# Fitting a helical minibinder to dTTP/UTP pyrophosphatase

How does a small helical protein hold a surface made largely of loops? This site on dTTP/UTP pyrophosphatase mixes charged side chains, exposed backbone and small nonpolar patches, and any polar group that a binder covers must give up water in exchange.

Here is the target: MPAETAPRVILASGSPRRRELLGNLGVPFEVVVSGEAEDSQETDPARLALELGQLKARAVAAQHPDAVVIAADTVVALGGTLLAKPADEAENAAFLRQQSGKTQQVYTGVCVISPAGEQSGVERTDVTFRALTEAEVTFYARSGEGLDKAGGYGIQGVGMALIERVEGDYSNIVGFPLALVLRLLRGAGVSAFGV

And here is our 88-residue starting binder: MLSELQRGALAIGRRVFEELREEFRRHPSEEAAREVFRRVRAAVSAYYEAHGVSPEERISIPGYRQVNAAAEQRLDELLASLSLNPNQ

Predicted structure:
């Protein structure tokens, strides 16, 4: 029996976390990213995450019309404020102080584009921080673990100790909501996680 | 439209990135990509400090997200250039 004509899959993200999670689903893929930063006028965090994921996917899909392109974008919202990746240790500490004892929302927009069309969705997870002491803030910020993560923390590793409670899809906080990802990939004809 | 402040921040980040890109190409690694990112962000941070903008104030400035996105795009580009998956 000839090899299955599996679709060519492109992950439109350089994120090591997203690469690892997609690979764990058993999907062969290549990484291709666009050369331009995304911009949006959207102010609602959920709609912003969705639109940014769509823009990333569309930029790559335009250059690869025969592939299935998957992209994602993660936005962290705290009381109407969007928290980016901190610039340095001082900004990381500032982010942690703002999040201390509060509940934030993590939104990830996922978009899959194939020759058959475009599908997308957004996942929300609530993350509640412990009340942090200044010593804890300083310790975590100096670790450097949060410097490449929205909100200045990682839900895996050392950053696990910052969190009191999670409500929703855990993988969404890592930046790649697997339940949503699987649904969209399967809708585009991609075999993943044994199916 | 970006302000003069934000356009300056973008220019500083771009200049530092271009200076460091050649160093990265000689010894590519995930650690090197993150170091380039940190140094680009540090230069942008120094720019804001020179203009009297504290870390807490940056969060609220219109256009700061776009400045961050540019730096994140550069990190994403460097990471994508490494052999990070079976398609290496």
């Amino acid at each position: 029996m000839p090899a299955e004509t599996a679709p060519r899959v492109i992950l439109a993200s350089g994120s090591p976390r997203r690469r690892e999670l997609l690979g764990n689903l058993g999907v062969p893929f290549e990484v291709v990213v666009s050369g331009e930063a995304e911009d949006s006028q959207e102010t609602d965090p959920a709609r912003l995450a969705l639109e940014l994921g769509q823009l990333k996917a569309r930029a790559v899909a335009a250059q690869h019309p025969d592939a299935v392109v998957i992209a994602a974008d993660t936005v962290v919202a705290l009381g109407g404020t969007l928290l980016a990746k901190p610039a340095d240790e001082a900004e990381n500490a500032a982010f942690l102080r703002q999040q201390s004892g509060k509940t934030q929302q993590v939104y990830t927009g996922v978009c899959v584009i194939s020759p058959a069309g475009e599908q997308s969705g957004v996942e929300r997870t609530d993350v509640t921080f412990r009340a942090l002491t200044e010593a804890e803030v300083t310790f975590y910020a100096r670790s450097g673990e949060g410097l490449d993560k929205a909100g200045g923390y990682g839900i895996q590793g050392v950053g696990m100790a910052l969190i009191e409670r999670v409500e929703g899809d855990y993988s969404n906080i890592v930046g790649f909501p697997l339940a949503l990802v699987l649904r969209l990939l399967r809708g585009a004809g991609v075999s993943a996680f044994g199916v | 439209m970006l302000s003069e402040l934000q356009r300056g921040a973008l220019a500083i980040g771009r200049r530092v990135f271009e200076e460091l890109r050649e160093e990265f190409r000689r010894h590519p690694s995930e650690e090197a990509a993150r170091e380039v990112f940190r140094r680009v962000r540090a230069a942008v941070s120094a720019y804001y400090e020179a203009h009297g903008v504290s870390p807490e104030e940056r969060i609220s400035i219109p256009g700061y997200r776009q400045v961050n996105a540019a730096a994140e795009q550069r990190l994403d580009e460097l990471l994508a250039s490494l052999s990070l998956n079976p398609n290496q």

Both the structures and the effects on binding are computed predictions, with nothing measured.

At the start, the binder's second and third helices meet the region around target E91, while its fourth runs from target D39 to target G14. We compare each design with the best so far, the reference. Residues belong to the binder unless I assign them to the target.

## 1. L10V

The predicted binding outcome for L10V, compared with the starting design, is a wash. Neither leucine nor valine keeps contact with the target from this position in helix 1, so we keep our reference.

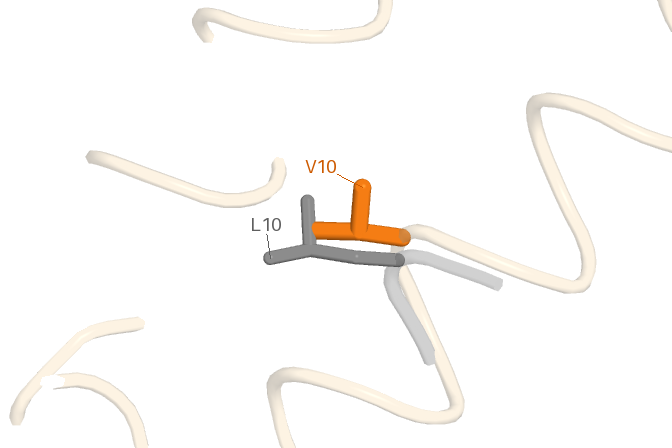
L10V, with the old side chain gray and the new one orange; target residues, blue in other close-ups, are too distant to appear. Throughout, dashed lines are the polar contacts of just the one model drawn; only those that persist from model to model count as bonds in the text.

## 2. N85D

After N85D, the computed affinity is about the same. The new negative charge sits in the binder's tail and, like the amide before it, finds no lasting partner. We leave it behind.

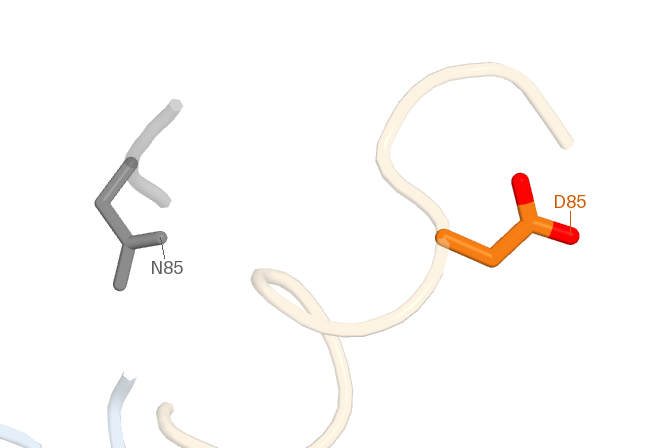
N85D, with the old binder overlaid on the new pose and no target residue in range.

## 3. S45A and L84N

The S45A, L84N variant is predicted to bind more strongly. In helix 2, alanine gives up serine's hydrogen bond to target D88, which gains a salt bridge with R58. In helix 4, N84 grazes target V31, where leucine had no steady contact. Either mutation could be responsible, and both enter the reference.

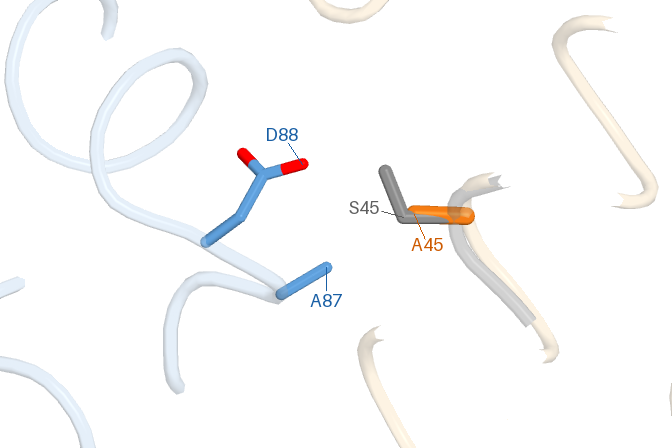
S45A beside target A87 and D88.

## 4. R38V

The R38V variant's modelled grip is tighter than before. Both side chains rest against target L147 from helix 2, but valine plausibly suits this nonpolar neighbour better, bringing no charge and less flexibility. We carry it forward.

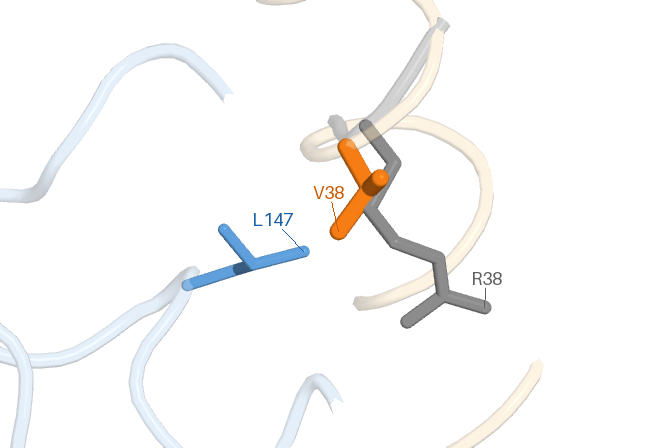
R38V beside target L147.

## 5. A69M

With A69M, the binder is expected to grip about as well. Alanine in helix 4 only brushes target A37 and E38, whereas methionine lies against target D39. An acidic neighbour may offer a greasy side chain little reward. Alanine stays.

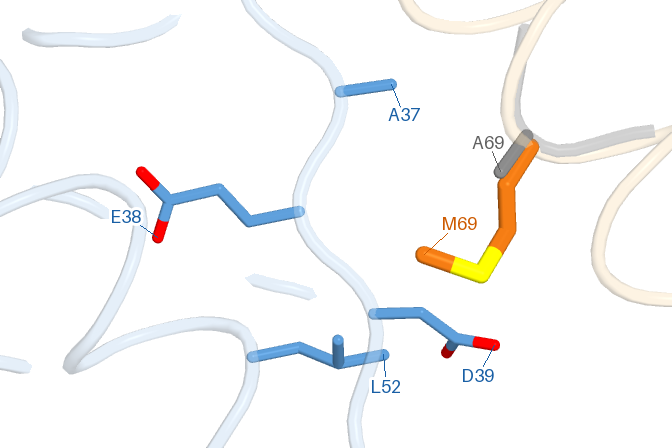
A69M among target A37, E38, D39 and L52.

## 6. E77R and S83A

For E77R with S83A, the predicted outcome is a gain over the reference. In helix 4, R77 settles against target V33, which glutamate only skimmed. A83 loses serine's hydrogen bond to target R19 but stays against target R19 and V31. Better nonpolar contact may contribute, though we cannot divide the credit. We adopt both.

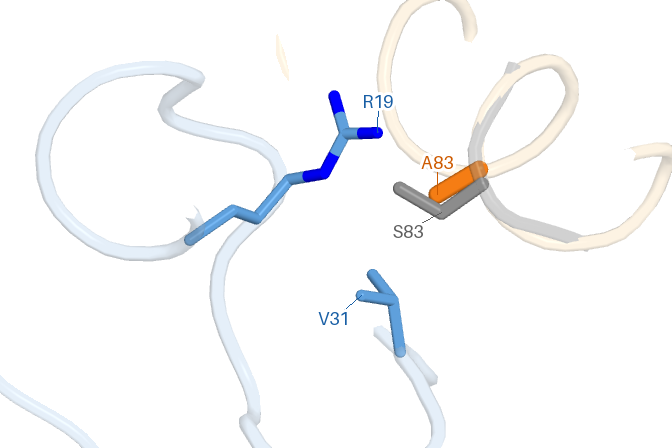
S83A beside target R19 and V31.

## 7. R65N

After R65N, the computed affinity is lower. From helix 4, arginine hydrogen-bonds to the backbone of target S40 and E42 and leans on target L48. Asparagine seems too short for that job, merely grazing target L82. We keep arginine.

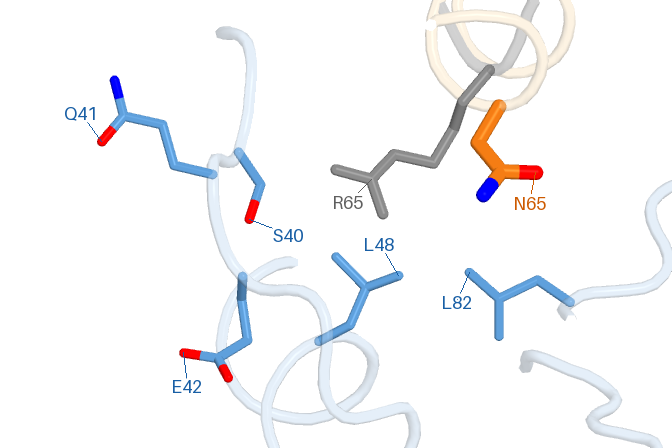
R65N with target S40, Q41, E42, L48 and L82.

## 8. L82A

The L82A variant is predicted to bind more strongly. Neither residue at this helix 4 position keeps contact with the target. Elsewhere, Y64 gains packing against target E91, while R65, Q73 and A83 give up contacts. These shifts do not explain the improvement, but A82 joins the reference.

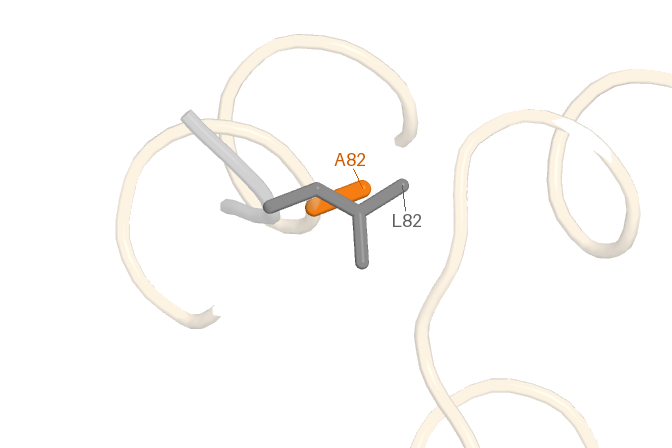
L82A, with no target residue close enough to show.

## 9. L79I and N84L

With L79I and N84L, the modelled grip is far looser than before. In helix 4, isoleucine preserves the packing against target G14 and P16, but L84 cannot make asparagine's side-chain hydrogen bond to the backbone of target V31. That loss is a plausible cause, although helix 2 also loses packing and the mutations are not separated. We take neither.

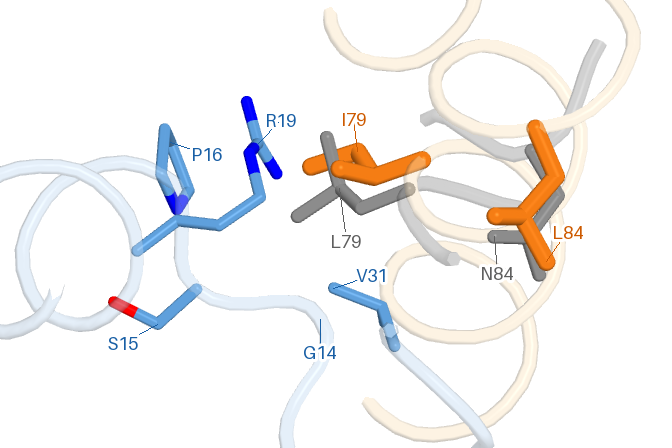
L79I and N84L with target G14, S15, P16, R19 and V31.

## 10. A45D

With A45D, the binder is expected to grip far worse. Alanine sits against target D88, so aspartate would put one negative charge beside another. Repulsion is a reasonable guess, but the variant cannot be placed reliably on the target, so its contacts are unknown. Alanine remains.

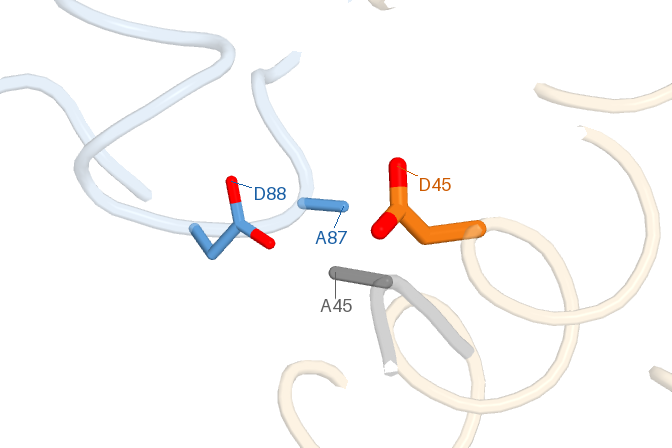
A45D beside target A87 and D88.

## 11. P55W and I59Y

The predicted outcome for P55W with I59Y is a loss. In helix 3, position 55 moves from target A90 and E91 to target A94, and position 59 leaves target F95 for target A84. The salt bridge from R58 to target E91 also disappears. Perhaps the larger rings disturb how this helix sits. The reference stands.

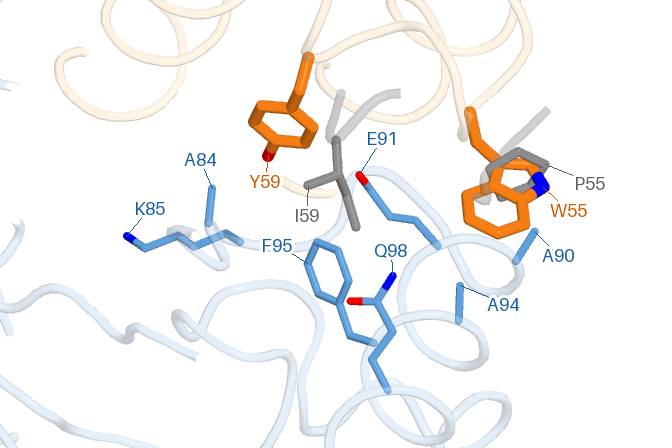
P55W and I59Y with target residues including A84, A90, E91, A94 and F95.

## 12. Y47H

After Y47H, the computed affinity is higher. Neither ring has a steady target partner from this spot in helix 2, but I59 now also nestles against target T81 and L83. The effect may be indirect, through a small adjustment of the helices. We carry H47 forward.

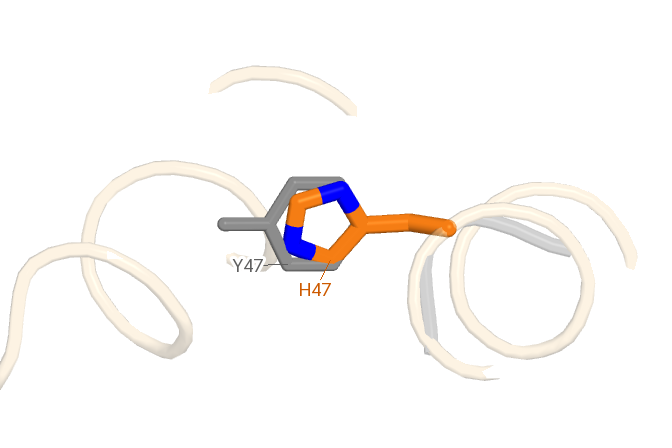
Y47H, with no target residue near enough to draw.

## 13. R41F and D76K

The R41F, D76K variant is predicted to bind far less strongly. In the reference, R41 in helix 2 hydrogen-bonds to the backbone of target K85, and D76 in helix 4 to that of target G14. Phenylalanine's ring cannot donate such a bond, and lysine's ammonium cannot accept one. Either could matter, but with no trustworthy pose this remains inference. We discard both.

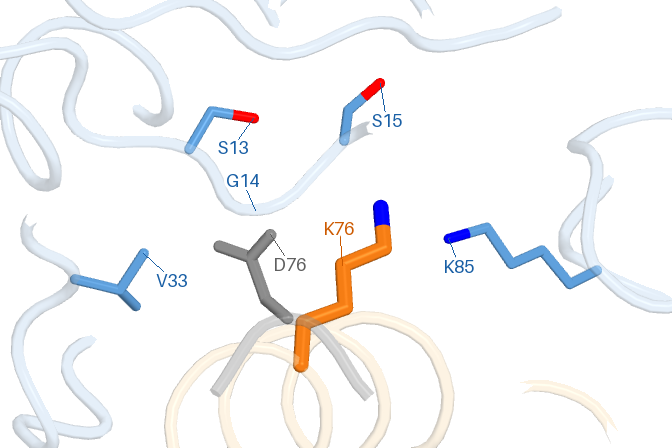
D76K, overlaid on the earlier design's pose, with target S13, G14, S15, V33 and K85.

## 14. A69M

On the present reference, the A69M variant's modelled grip is no tighter or looser than before. Alanine has no steady contact, while methionine reaches target E38. Again its partner is acidic and the added contact brings no apparent benefit, so we keep alanine.

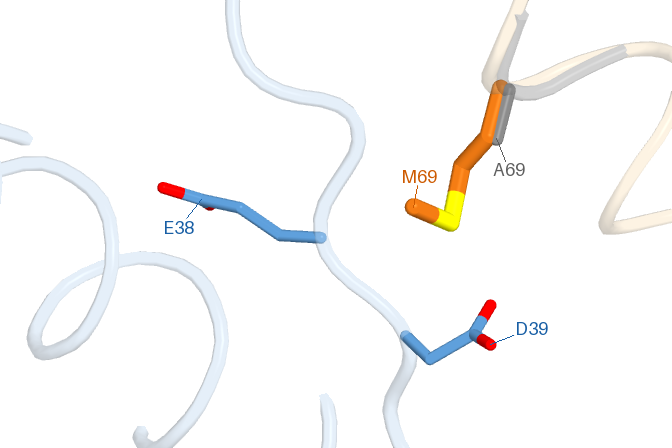
A69M beside target E38 and D39.

## 15. R58Y

With R58Y, the binder is expected to grip much worse. Arginine in helix 3 forms salt bridges with target D88 and E91, whereas tyrosine merely rests on target E91. Losing that charge pairing probably matters, even though R41 picks up a bridge to target E91. Helix 2 also sheds contacts around target L147 and D148. Arginine stays.

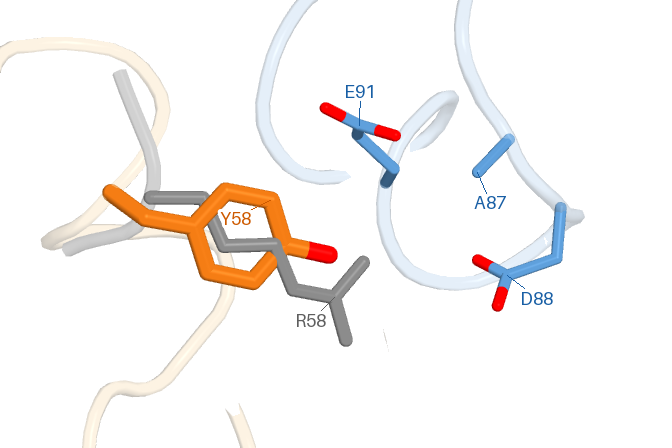
R58Y with target A87, D88 and E91.

## 16. R77N

The predicted outcome for R77N is a wash. Arginine lies against target G35, while asparagine only brushes target V33 and G35, and other helix 4 contacts come and go. A positive charge seems dispensable here, but the reference is unchanged.

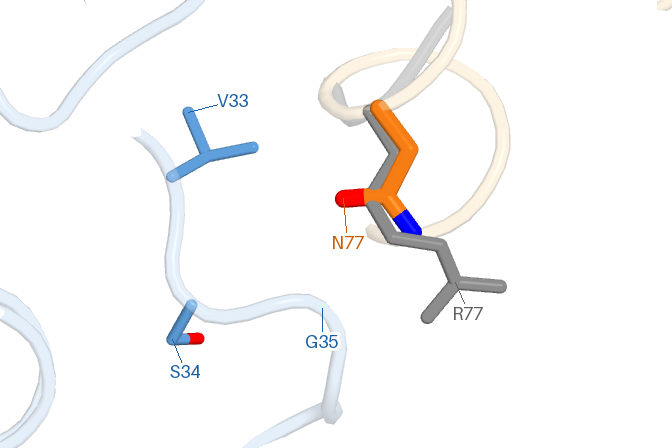
R77N beside target V33, S34 and G35.

## 17. E18R

After E18R, the computed affinity is essentially unchanged. This reverses a charge on helix 1, where neither side chain has a lasting target contact. We retain glutamate.

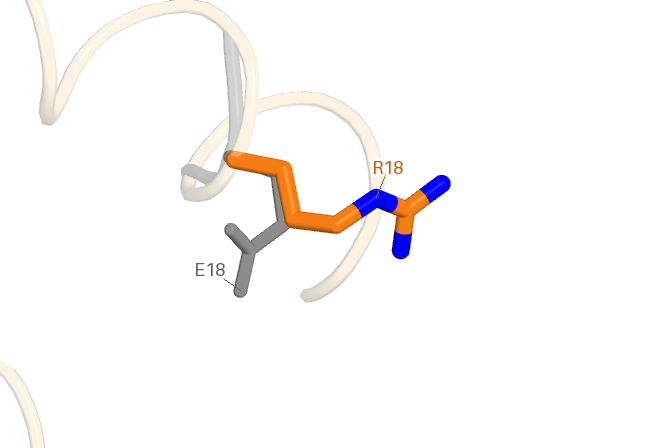
E18R, with no target residue within drawing range.

## 18. N68I and D76S

The N68I, D76S variant is predicted to bind far less strongly. In helix 4, position 68 still rests on target A84 and position 76 on target V33, but serine loses the hydrogen bond to the backbone of target G14. R65 also loses its bridge to target D39. Suspicion again falls on removing D76, although that position never changes alone. We keep neither mutation.

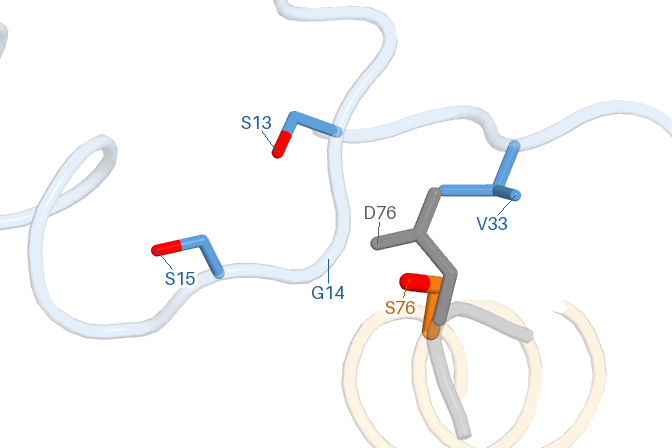
D76S with target S13, G14, S15 and V33.

## The final design and what this target wants

Design 12 is the overall best, with far better predicted binding than the start and a confidently modelled interface. It carries R38V, S45A, Y47H, E77R, L82A, S83A and L84N.

Its sequence is: MLSELQRGALAIGRRVFEELREEFRRHPSEEAAREVFVRVRAAVAAHYEAHGVSPEERISIPGYRQVNAAAEQRLDRLLASAANNPNQ

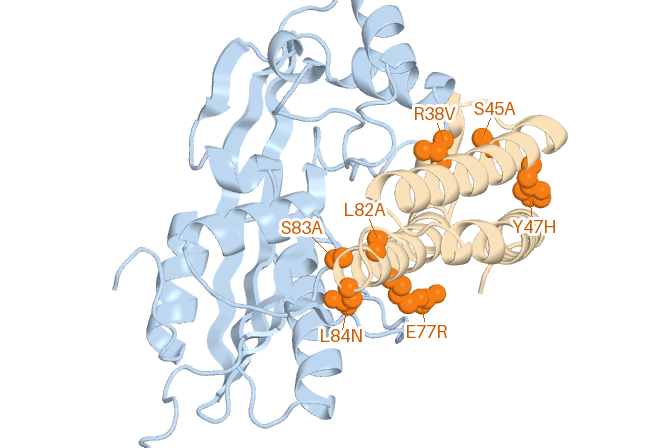
The final complex, with the target pale blue, the binder pale orange and side chains that differ from the start as orange spheres.

So what do the predictions favor? The clearest lessons come from single mutations: arginine at 58 to pair with target D88 and E91, arginine at 65 to reach the loop around target D39 and S40, and compact, nonpolar valine at 38 against target L147. Position 45 is best left small and uncharged.

They also favor keeping the side chains that hydrogen-bond to target backbone, R41, D76 and N84, along with the modest nonpolar shapes of P55, I59 and L79. Here the evidence comes from paired mutations, so each residue's share is uncertain. H47 and A82 help predicted binding without steady target contact.

Finally, the predictions argue against an acid beside target D88, bulky rings at 55 and 59 together, and replacing the arginines at 58 or 65 with neutral side chains that cannot make the same polar contacts.